The target is a TraR/DksA family transcriptional regulator from an Actinomycetota bacterium: MTDTTSQPFTKDELVEIRAGLAQQAATLRHDLADTRSDIDGITQDSGSAAGDDLADSGSKIFEREQEMYVAEQISESLSQVLFAIERIDEGTYGICEDCGLQIGRERLEAYPRATLCMSCKKRRAREG

The starting binder is a nanobody of 112 residues: EVQLVESGGGLVQAGGSLRLSCVASGITDPSAPMAWYRQPPGNERDWVATIKDEETQYADSVKGRFTVSRDNAKNTLYLQMNSLEPEDTATYYCWDNLNRIWGQGTLVTVSS

Predicted starting complex, target first:
């Protein structure tokens, strides 16, 4: 029904989780840089042709918007990972940001950067 | 700014009871989630109990023995601890989830 109670992680387990999150952060930083480079390339192409074809301009605008959406998703993921690392360092890892209840151990094992318990994640998805 | 002050700690015999208080001062949100944590000597801080509105959660090690409650009129969080065991010996901290602040802690020592 609900994932309302979990055992605390040991110090050794937190060290391993932190290391995995740090590796994820490095990967996400790289992916974000690549995505931003792709956006810059699209932007340069969009401004290059004299007397641009409206169909070509519309296609490049759509492509740029898709890449910007991807960059936003990567940036949000990176923020979540960095926030999880900060919480490990503060000694507050596993506290749900919205309700203050413990995020279930099984959820954190599957998704170490989670900042919301399952109930609060579902509630936010319904609200927005 | 919000400050949290715990009190009510002390020395108690195994099997005894103790009630901790955490008074919040400053501008507070009475619906904000609050929690108790504890740090046993030489160990890391562990979660004990959380209250949000009227929903409560407890660590397995304290279920049935500890009760968290809140008096919003007094901006006070309580932890009623019954059937205390030596393993409950720790410094107990109050946590305000919205402001992400800790209290200074109150020491509980349970003698065998």
């Amino acid at each position: 029904m609900t994932d309302t109670t979990s055992q605390p992680f040991t110090k050794d387990e937190l060290v391993e989780i932190r290391a995995g999150l740090a590796q994820q952060a490095a990967t996400l930083r790289h992916d974000l840089a690549d995505t931003r480079s792709d956006i810059d390339g699209i932007t340069q192409d969009s401004g290059s042709a004299a007397g641009d074809d409206l169909a070509d301009s519309g296609s490049k605008i759509f492509e740029r918007e898709q890449e910007m959406y991807v960059a936003e998703q990567i940036s949000e993921s990176l923020s979540q990972v960095l926030f999880a690392i900060e919480r490990i360092d503060e000694g507050t890892y596993g506290i749900c940001e919205d309700c203050g209840l413990q995020i279930g151990r099984e959820r954190l094992e599957a998704y170490p950067r989670a900042t919301l318990c399952m109930s609060c994640k579902k509630r936010r998805a319904r609200e927005g | 700014e919000v400050q949290l002050v715990e009190s009510g700690g002390g020395l108690v015999q195994a099997g005894g009871s103790l009630r901790l208080s955490c008074v919040a001062s400053g501008i507070t949100d009475p619906s904000a989630p609050m929690a108790w944590y504890r740090q046993p000597p030489g160990n890391e801080r562990d979660w004990v109990a959380t209250i949000k509105d009227e929903e409560t959660q407890y660590a397995d090690s304290v279920k049935g023995r500890f009760t968290v409650s809140r008096d919003n009129a007094k901006n006070t969080l309580y932890l009623q601890m019954n059937s205390l065991e030596p393993e409950d010996t720790a410094t107990y901290y109050c946590w305000d989830n919205l402001n992400r602040i800790w209290g200074q802690g109150t020491l509980v020592t349970v003698s065998s």

The site centres on a target loop running from Gly91 to Gln102, beside a helix carrying Glu86, Arg87 and Glu90. At the outset, the binder's Pro33 (CDR1) and Thr50, Lys52 and Gln57 (CDR2) lie against the target's Cys99 to Leu101. In CDR3, Trp95 and Asn97 also meet the loop, while Arg100 faces the helix. Residues are numbered sequentially along each chain, without an antibody numbering scheme.

Nothing here is measured: all structures and effects on binding are a model's predictions. Each mutant is made from the template, meaning the best binder so far.

## Mutant 1: positions 52 and 57

How is the favourability of binding affected by changing lysine 52 to histidine and glutamine 57 to proline?

Result: It is predicted to go down. In the template, Lys52 rests against the target's Cys99 and Gln57 against its Leu101. The mutant cannot be placed reliably, so its contacts are unknown. Two flexible side chains give way to rings, and proline also constrains the backbone, so either mutation could be responsible.

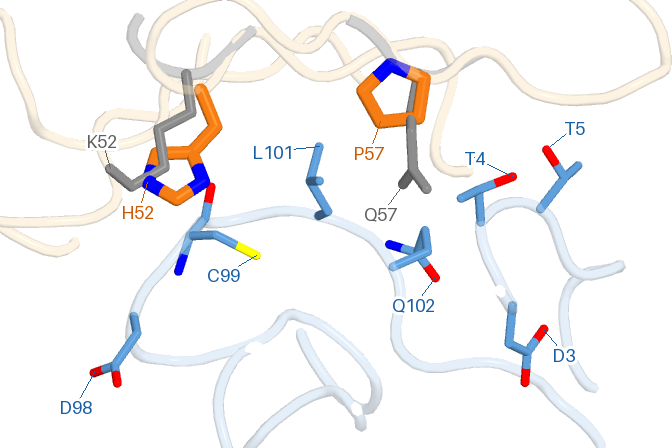
Lysine 52 to histidine and glutamine 57 to proline, overlaid on the template's pose near target Asp98, Cys99 and Leu101, with old side chains gray, new ones orange and target residues blue. In every panel, a dashed line is a polar contact in that particular model; the text counts only contacts that most of the models share.

## Mutant 2: position 52

Where does changing lysine 52 to proline land us relative to the template?

Result: Below it, by prediction. The long side chain that touches the target's Cys99 is gone, and no convincing complex emerges. The cost may come from losing that contact or from proline distorting CDR2.

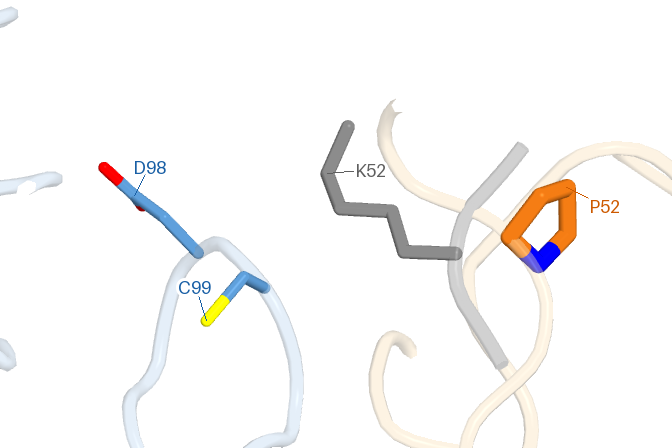
Lysine 52 to proline, beside target Asp98 and Cys99.

## Mutant 3: positions 50 and 58

How would you describe the impact of threonine 50 to methionine with tyrosine 58 to lysine?

Result: Negative, the model suggests. Thr50 hydrogen-bonds to the backbone of the target's Gly100 and sits against both that glycine and Leu101. Tyr58 bonds through its own backbone to the target's Thr5. The mutant's placement is uncertain. Methionine is longer than threonine and has no hydroxyl, which may matter, though the lysine could contribute too.

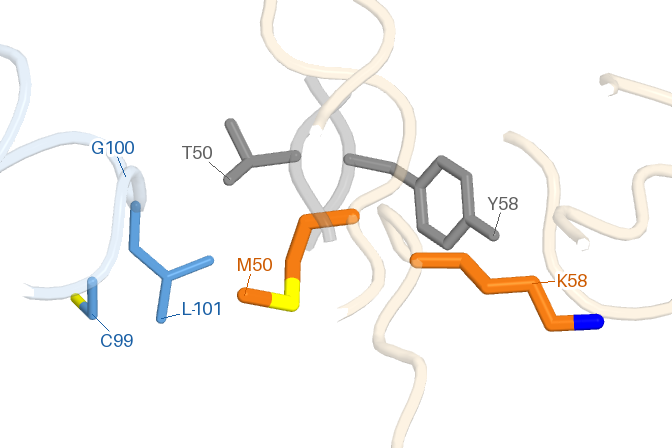
Threonine 50 to methionine and tyrosine 58 to lysine, with target Cys99, Gly100 and Leu101.

## Mutant 4: positions 57 and 97

What do glutamine 57 to serine and asparagine 97 to arginine do?

Result: They erode predicted binding. Asn97 hydrogen-bonds to the target backbone at Cys96 and Glu97, and Gln57 leans on the target's Leu101. With no dependable structure for the mutant, we can only infer that arginine is too long for this spot, or serine too short to reach the leucine.

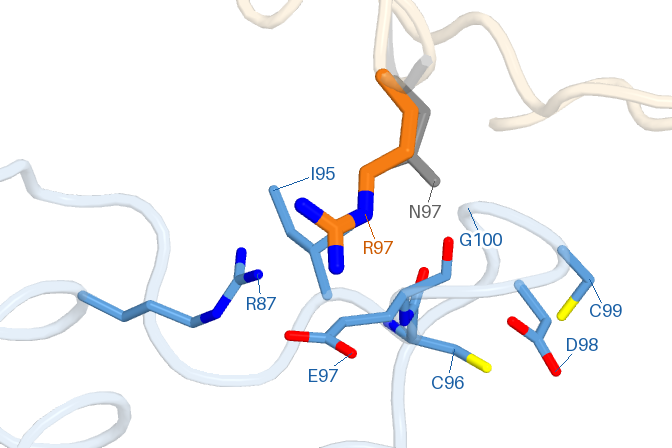
Asparagine 97 to arginine, overlaid on the template's pose near target Arg87, Cys96 and Glu97.

## Mutant 5: position 100

Should we expect arginine 100 to serine to leave binding intact, or change it?

Result: Expect a change for the worse. Arg100 forms a salt bridge with the target's Glu90, but also lies near the target's positive Arg87. Serine removes both the attraction and the repulsion, and no clear binding mode remains. The salt bridge appears to be worth more than the repulsion costs.

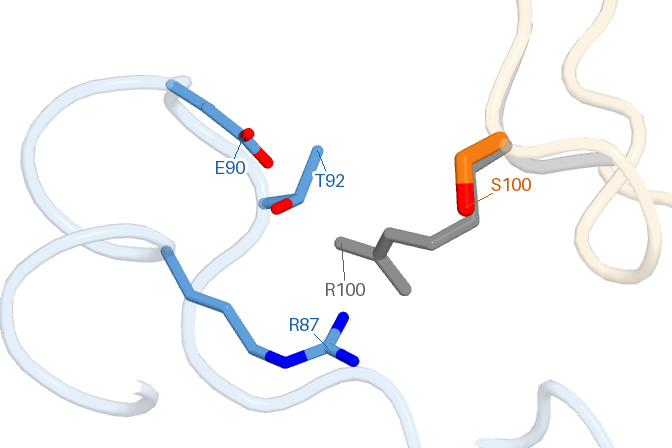
Arginine 100 to serine, overlaid on the template's pose near target Arg87, Glu90 and Thr92.

## Mutant 6: positions 57 and 100

Which way does binding move with glutamine 57 to serine and arginine 100 to tyrosine?

Result: Downward, as modelled. Tyrosine offers bulk, but cannot replace the salt bridge to the target's Glu90, and Ser57 may fall short of the target's Leu101. The model settles on no pose that could separate these explanations. The starting binder remains the template.

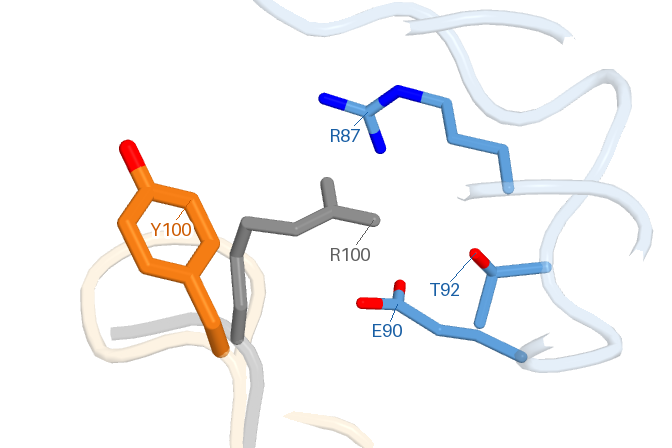
Arginine 100 to tyrosine, overlaid on the template's pose near target Arg87, Glu90 and Thr92.

## Mutant 7: positions 59 and 97

What happens to the favourability of binding with alanine 59 to valine and asparagine 97 to histidine?

Result: It is predicted to go up, and this mutant becomes the template. Ala59 only grazes the target's Thr5, whereas Val59 rests against its Pro8. His97 keeps the hydrogen bonds to the target backbone at Cys96 and Glu97, and adds packing against Glu97 and Gly100. Elsewhere, the binder's Trp47 and Gln57 gain contacts with the target's Ser6 and Gln102, respectively. Extra packing with those bonds preserved probably explains the gain, but neither mutation can be credited alone.

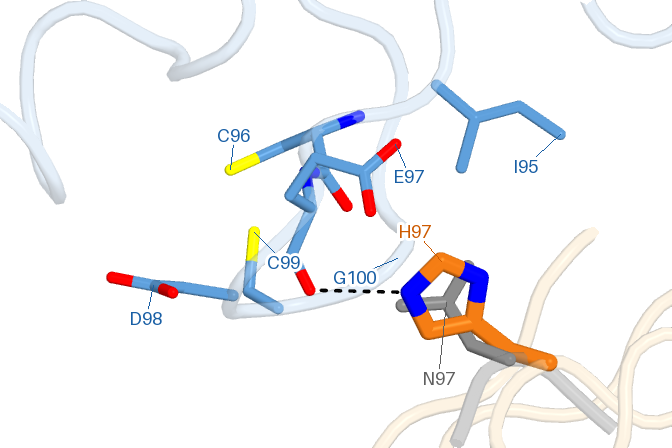
Asparagine 97 to histidine, beside target Cys96, Glu97 and Gly100.

## Mutant 8: positions 50 and 58

Where do threonine 50 to aspartate and tyrosine 58 to phenylalanine land relative to the template?

Result: Far below it, by prediction. In this template Thr50 only brushes the target's Gly100 and Leu101, and Tyr58 its Ser6. Such light contacts do not explain why the mutant loses a reliable pose. One possibility is the cost of burying aspartate's charge without a partner.

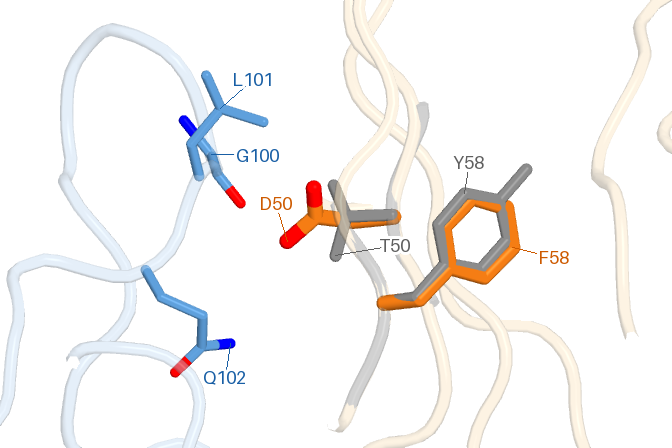
Threonine 50 to aspartate and tyrosine 58 to phenylalanine, overlaid on the template's pose near target Gly100, Leu101 and Gln102.

## Mutant 9: positions 33 and 97

What is the impact of proline 33 to isoleucine with histidine 97 to aspartate?

Result: Strongly positive in the model, and both mutations are carried forward. Ile33 covers the target's Cys99 and Gly100, as proline does. Asp97 trades histidine's loop contacts for a salt bridge with the target's Arg87, despite the like charge of Glu90 nearby.

The binder also shifts. Its Tyr37 meets the target's Thr92, and its Thr50 regains the backbone bond to the target's Gly100. Some contacts go, including that of binder Trp47 with target Ser6. The new charge pair and the branched hydrophobic side chain may both help.

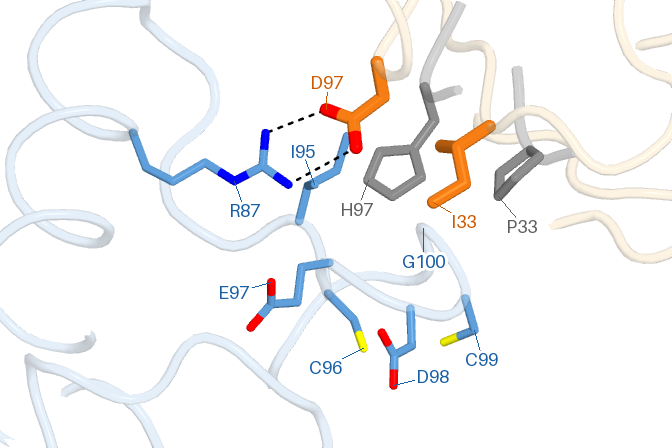
Histidine 97 to aspartate and proline 33 to isoleucine, with target Arg87 and Ile95 through Gly100.

## Mutant 10: positions 57 and 100

Briefly, how do glutamine 57 to leucine and arginine 100 to phenylalanine change binding?

Result: They are predicted to erode it severely. In the template, Arg100 now pairs with both Glu86 and Glu90 of the target, while Gln57 touches the target's Leu101 and bonds to its Gln102 backbone. Hydrophobic side chains can supply none of those polar interactions, which may be why no credible complex appears.

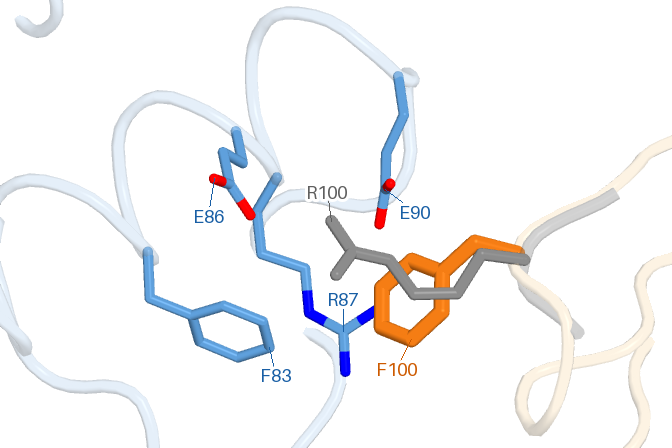
Arginine 100 to phenylalanine, overlaid on the template's pose near target Phe83, Glu86, Arg87 and Glu90.

## Mutant 11: positions 50 and 95

Should threonine 50 to asparagine and tryptophan 95 to asparagine leave binding intact, or change it?

Result: Expect a large change for the worse. Trp95 lies against the target's Glu90 and Thr92, and Thr50 bonds to its Gly100 backbone. The mutant has no well-defined pose. Asparagine probably cannot fill the space left by tryptophan's rings, and at position 50 it may not reproduce the hydroxyl's geometry.

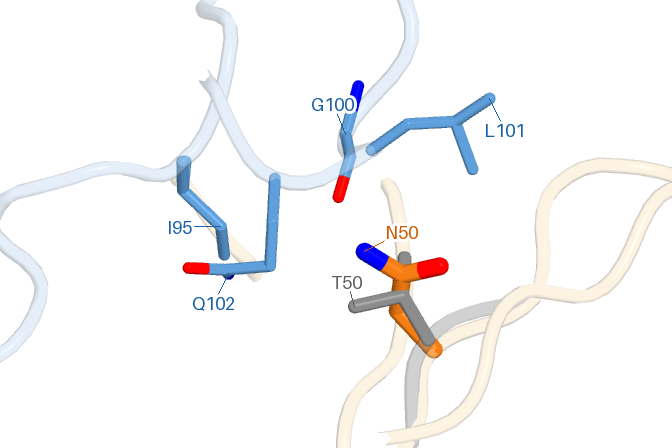
Threonine 50 to asparagine, overlaid on the template's pose near target Ile95, Gly100 and Leu101.

## Mutant 12: position 33

In which direction does isoleucine 33 to threonine move binding?

Result: Sharply downward, as computed. Ile33 sits on the target's Cys99 and Gly100, and with threonine the model can no longer place the binder with confidence. Both side chains branch at the same carbon, so the loss suggests that isoleucine's greater size or hydrophobicity matters.

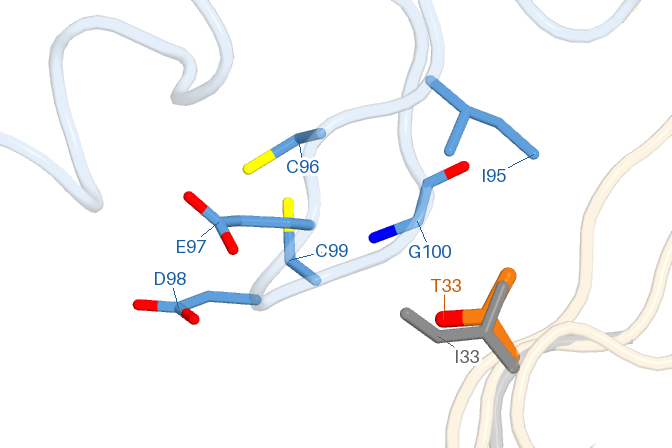
Isoleucine 33 to threonine, overlaid on the template's pose near target Glu97, Cys99 and Gly100.

## Mutant 13: positions 95 and 97

How is the favourability of binding affected by tryptophan 95 to alanine and aspartate 97 to arginine?

Result: It is predicted to fall steeply. Alanine removes the rings that cover the target's Glu90 and Thr92, while arginine puts a positive charge where aspartate pairs with the target's Arg87. Either a cavity or repulsion could explain the lack of a trustworthy complex.

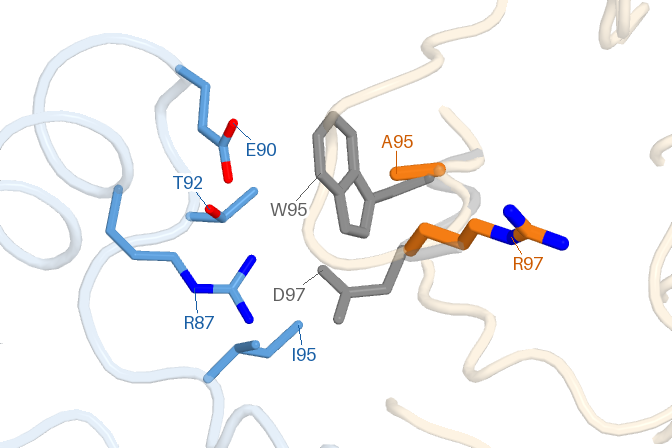
Aspartate 97 to arginine and tryptophan 95 to alanine, overlaid on the template's pose near target Arg87, Glu90 and Thr92.

## Mutant 14: position 50

Where does threonine 50 to serine land relative to the template?

Result: Above it, by prediction, so this is the new template. Ser50 keeps the hydrogen bond and packing with the target's Gly100, but lets go of Leu101. The binder's Trp47 now touches that leucine and bonds to the glycine's backbone, and Ile33 reaches the target's Glu97. Removing a methyl group seems to let the neighbours settle in. That apparently outweighs the contacts lost by the binder's Lys52, Gln57 and Asp60 with the target's Cys99, Gln102 and Thr5, respectively.

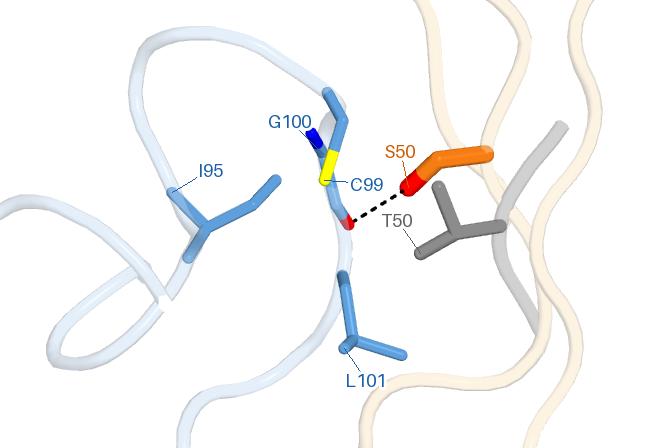
Threonine 50 to serine, beside target Cys99, Gly100 and Leu101.

## Mutant 15: position 33

How would you describe the impact of isoleucine 33 to proline?

Result: Strongly negative, the model suggests. Ile33 now spans the target's Glu97, Cys99 and Gly100, and restoring the original proline leaves the pose unresolved. This single mutation shows that isoleucine matters in the current template, probably through its reach across the loop. It does not tell us how much Asp97 adds.

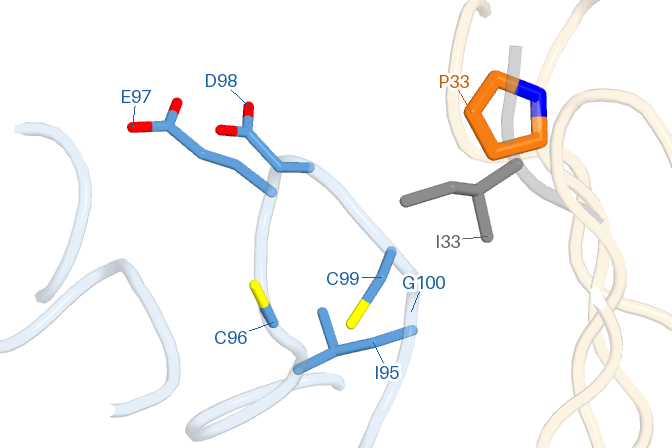
Isoleucine 33 to proline, overlaid on the template's pose near target Glu97, Cys99 and Gly100.

## Mutant 16: positions 52 and 100

In short, what do lysine 52 to tyrosine and arginine 100 to asparagine do to binding?

Result: They weaken it in the model. Lys52 bonds to the backbone of the target's Asp98, whereas Tyr52 meets the target's Tyr111 in a different pose. Asn100 makes no lasting contact, so the salt bridges to the target's Glu86 and Glu90 are gone. The new aromatic contact seems too little compensation.

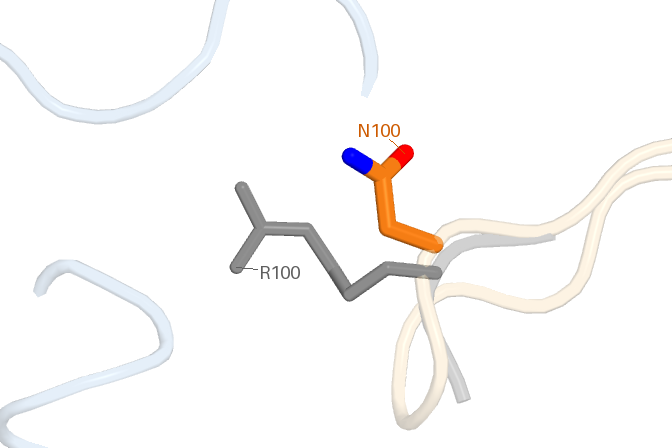
Arginine 100 to asparagine, with the template overlaid on the mutant's pose and no target residue close enough to draw.

## Mutant 17: positions 34 and 57

Should we expect methionine 34 to leucine and glutamine 57 to phenylalanine to preserve binding, or change it?

Result: Expect it to become much worse. Gln57 lies against the target's Cys99 and Leu101, whereas Phe57 meets Cys99 and Gly100 with the binder differently placed. Neither side chain at position 34 makes a steady contact with the target. The ring may disturb the fit, or leucine may alter the nanobody's internal packing, but the contacts do not settle it.

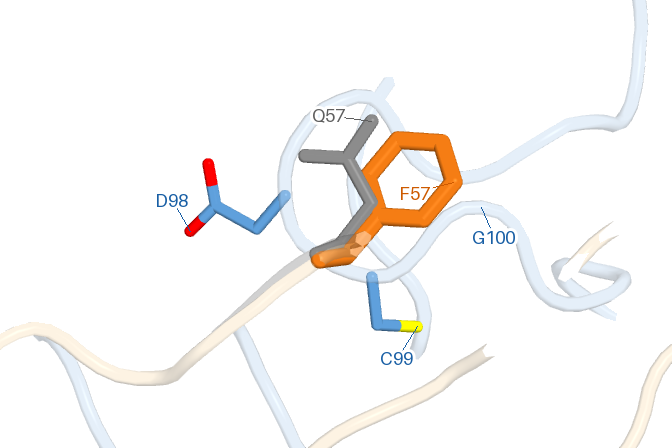
Glutamine 57 to phenylalanine, with the template overlaid on the mutant's pose near target Asp98, Cys99 and Gly100.

## What does this target want?

The best design overall is mutant 14: EVQLVESGGGLVQAGGSLRLSCVASGITDPSAIMAWYRQPPGNERDWVASIKDEETQYVDSVKGRFTVSRDNAKNTLYLQMNSLEPEDTATYYCWDDLNRIWGQGTLVTVSS

Relative to the start, it changes proline 33 to isoleucine, threonine 50 to serine, alanine 59 to valine and asparagine 97 to aspartate. It is predicted to bind far better, though confidence in its interface is only moderate.

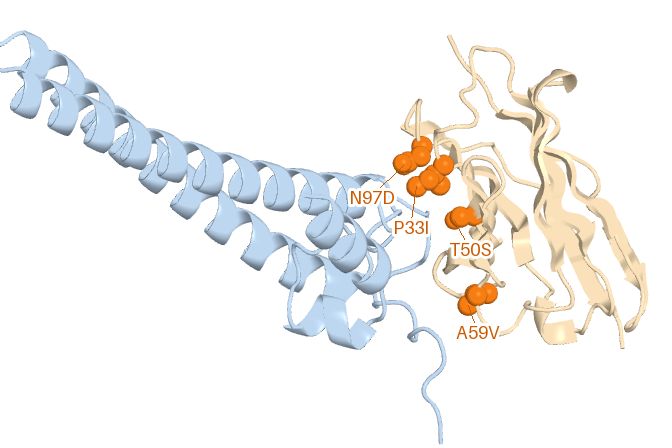
The whole final complex, with the target pale blue, the binder pale orange and side chains that differ from the start as orange spheres.

Against the target's loop, the predictions favour a close fit and hydrogen bonds to exposed backbone. In the binder, that means hydrophobic isoleucine at 33 and a small hydroxyl side chain at 50, with serine ahead of threonine. Trp47, Lys52 and Gln57 support them, while the binder's aromatic Tyr37, Trp95 and Trp102 gather around the target's Thr92.

Against the helix, they favour complementary charges: arginine at 100 for the target's Glu86 and Glu90, and aspartate at 97 for its Arg87. The case for Ile33, Ser50 and Arg100 rests on single mutations. Gln57, Val59, Trp95 and Asp97 are tested only in pairs, so their individual worth is less certain.

The predictions argue against proline at 33 or 52, threonine at 33 and an uncharged residue at 100. More tentatively, they disfavour larger or charged side chains at 50, replacing the glutamine at 57, small side chains at 95 and arginine at 97.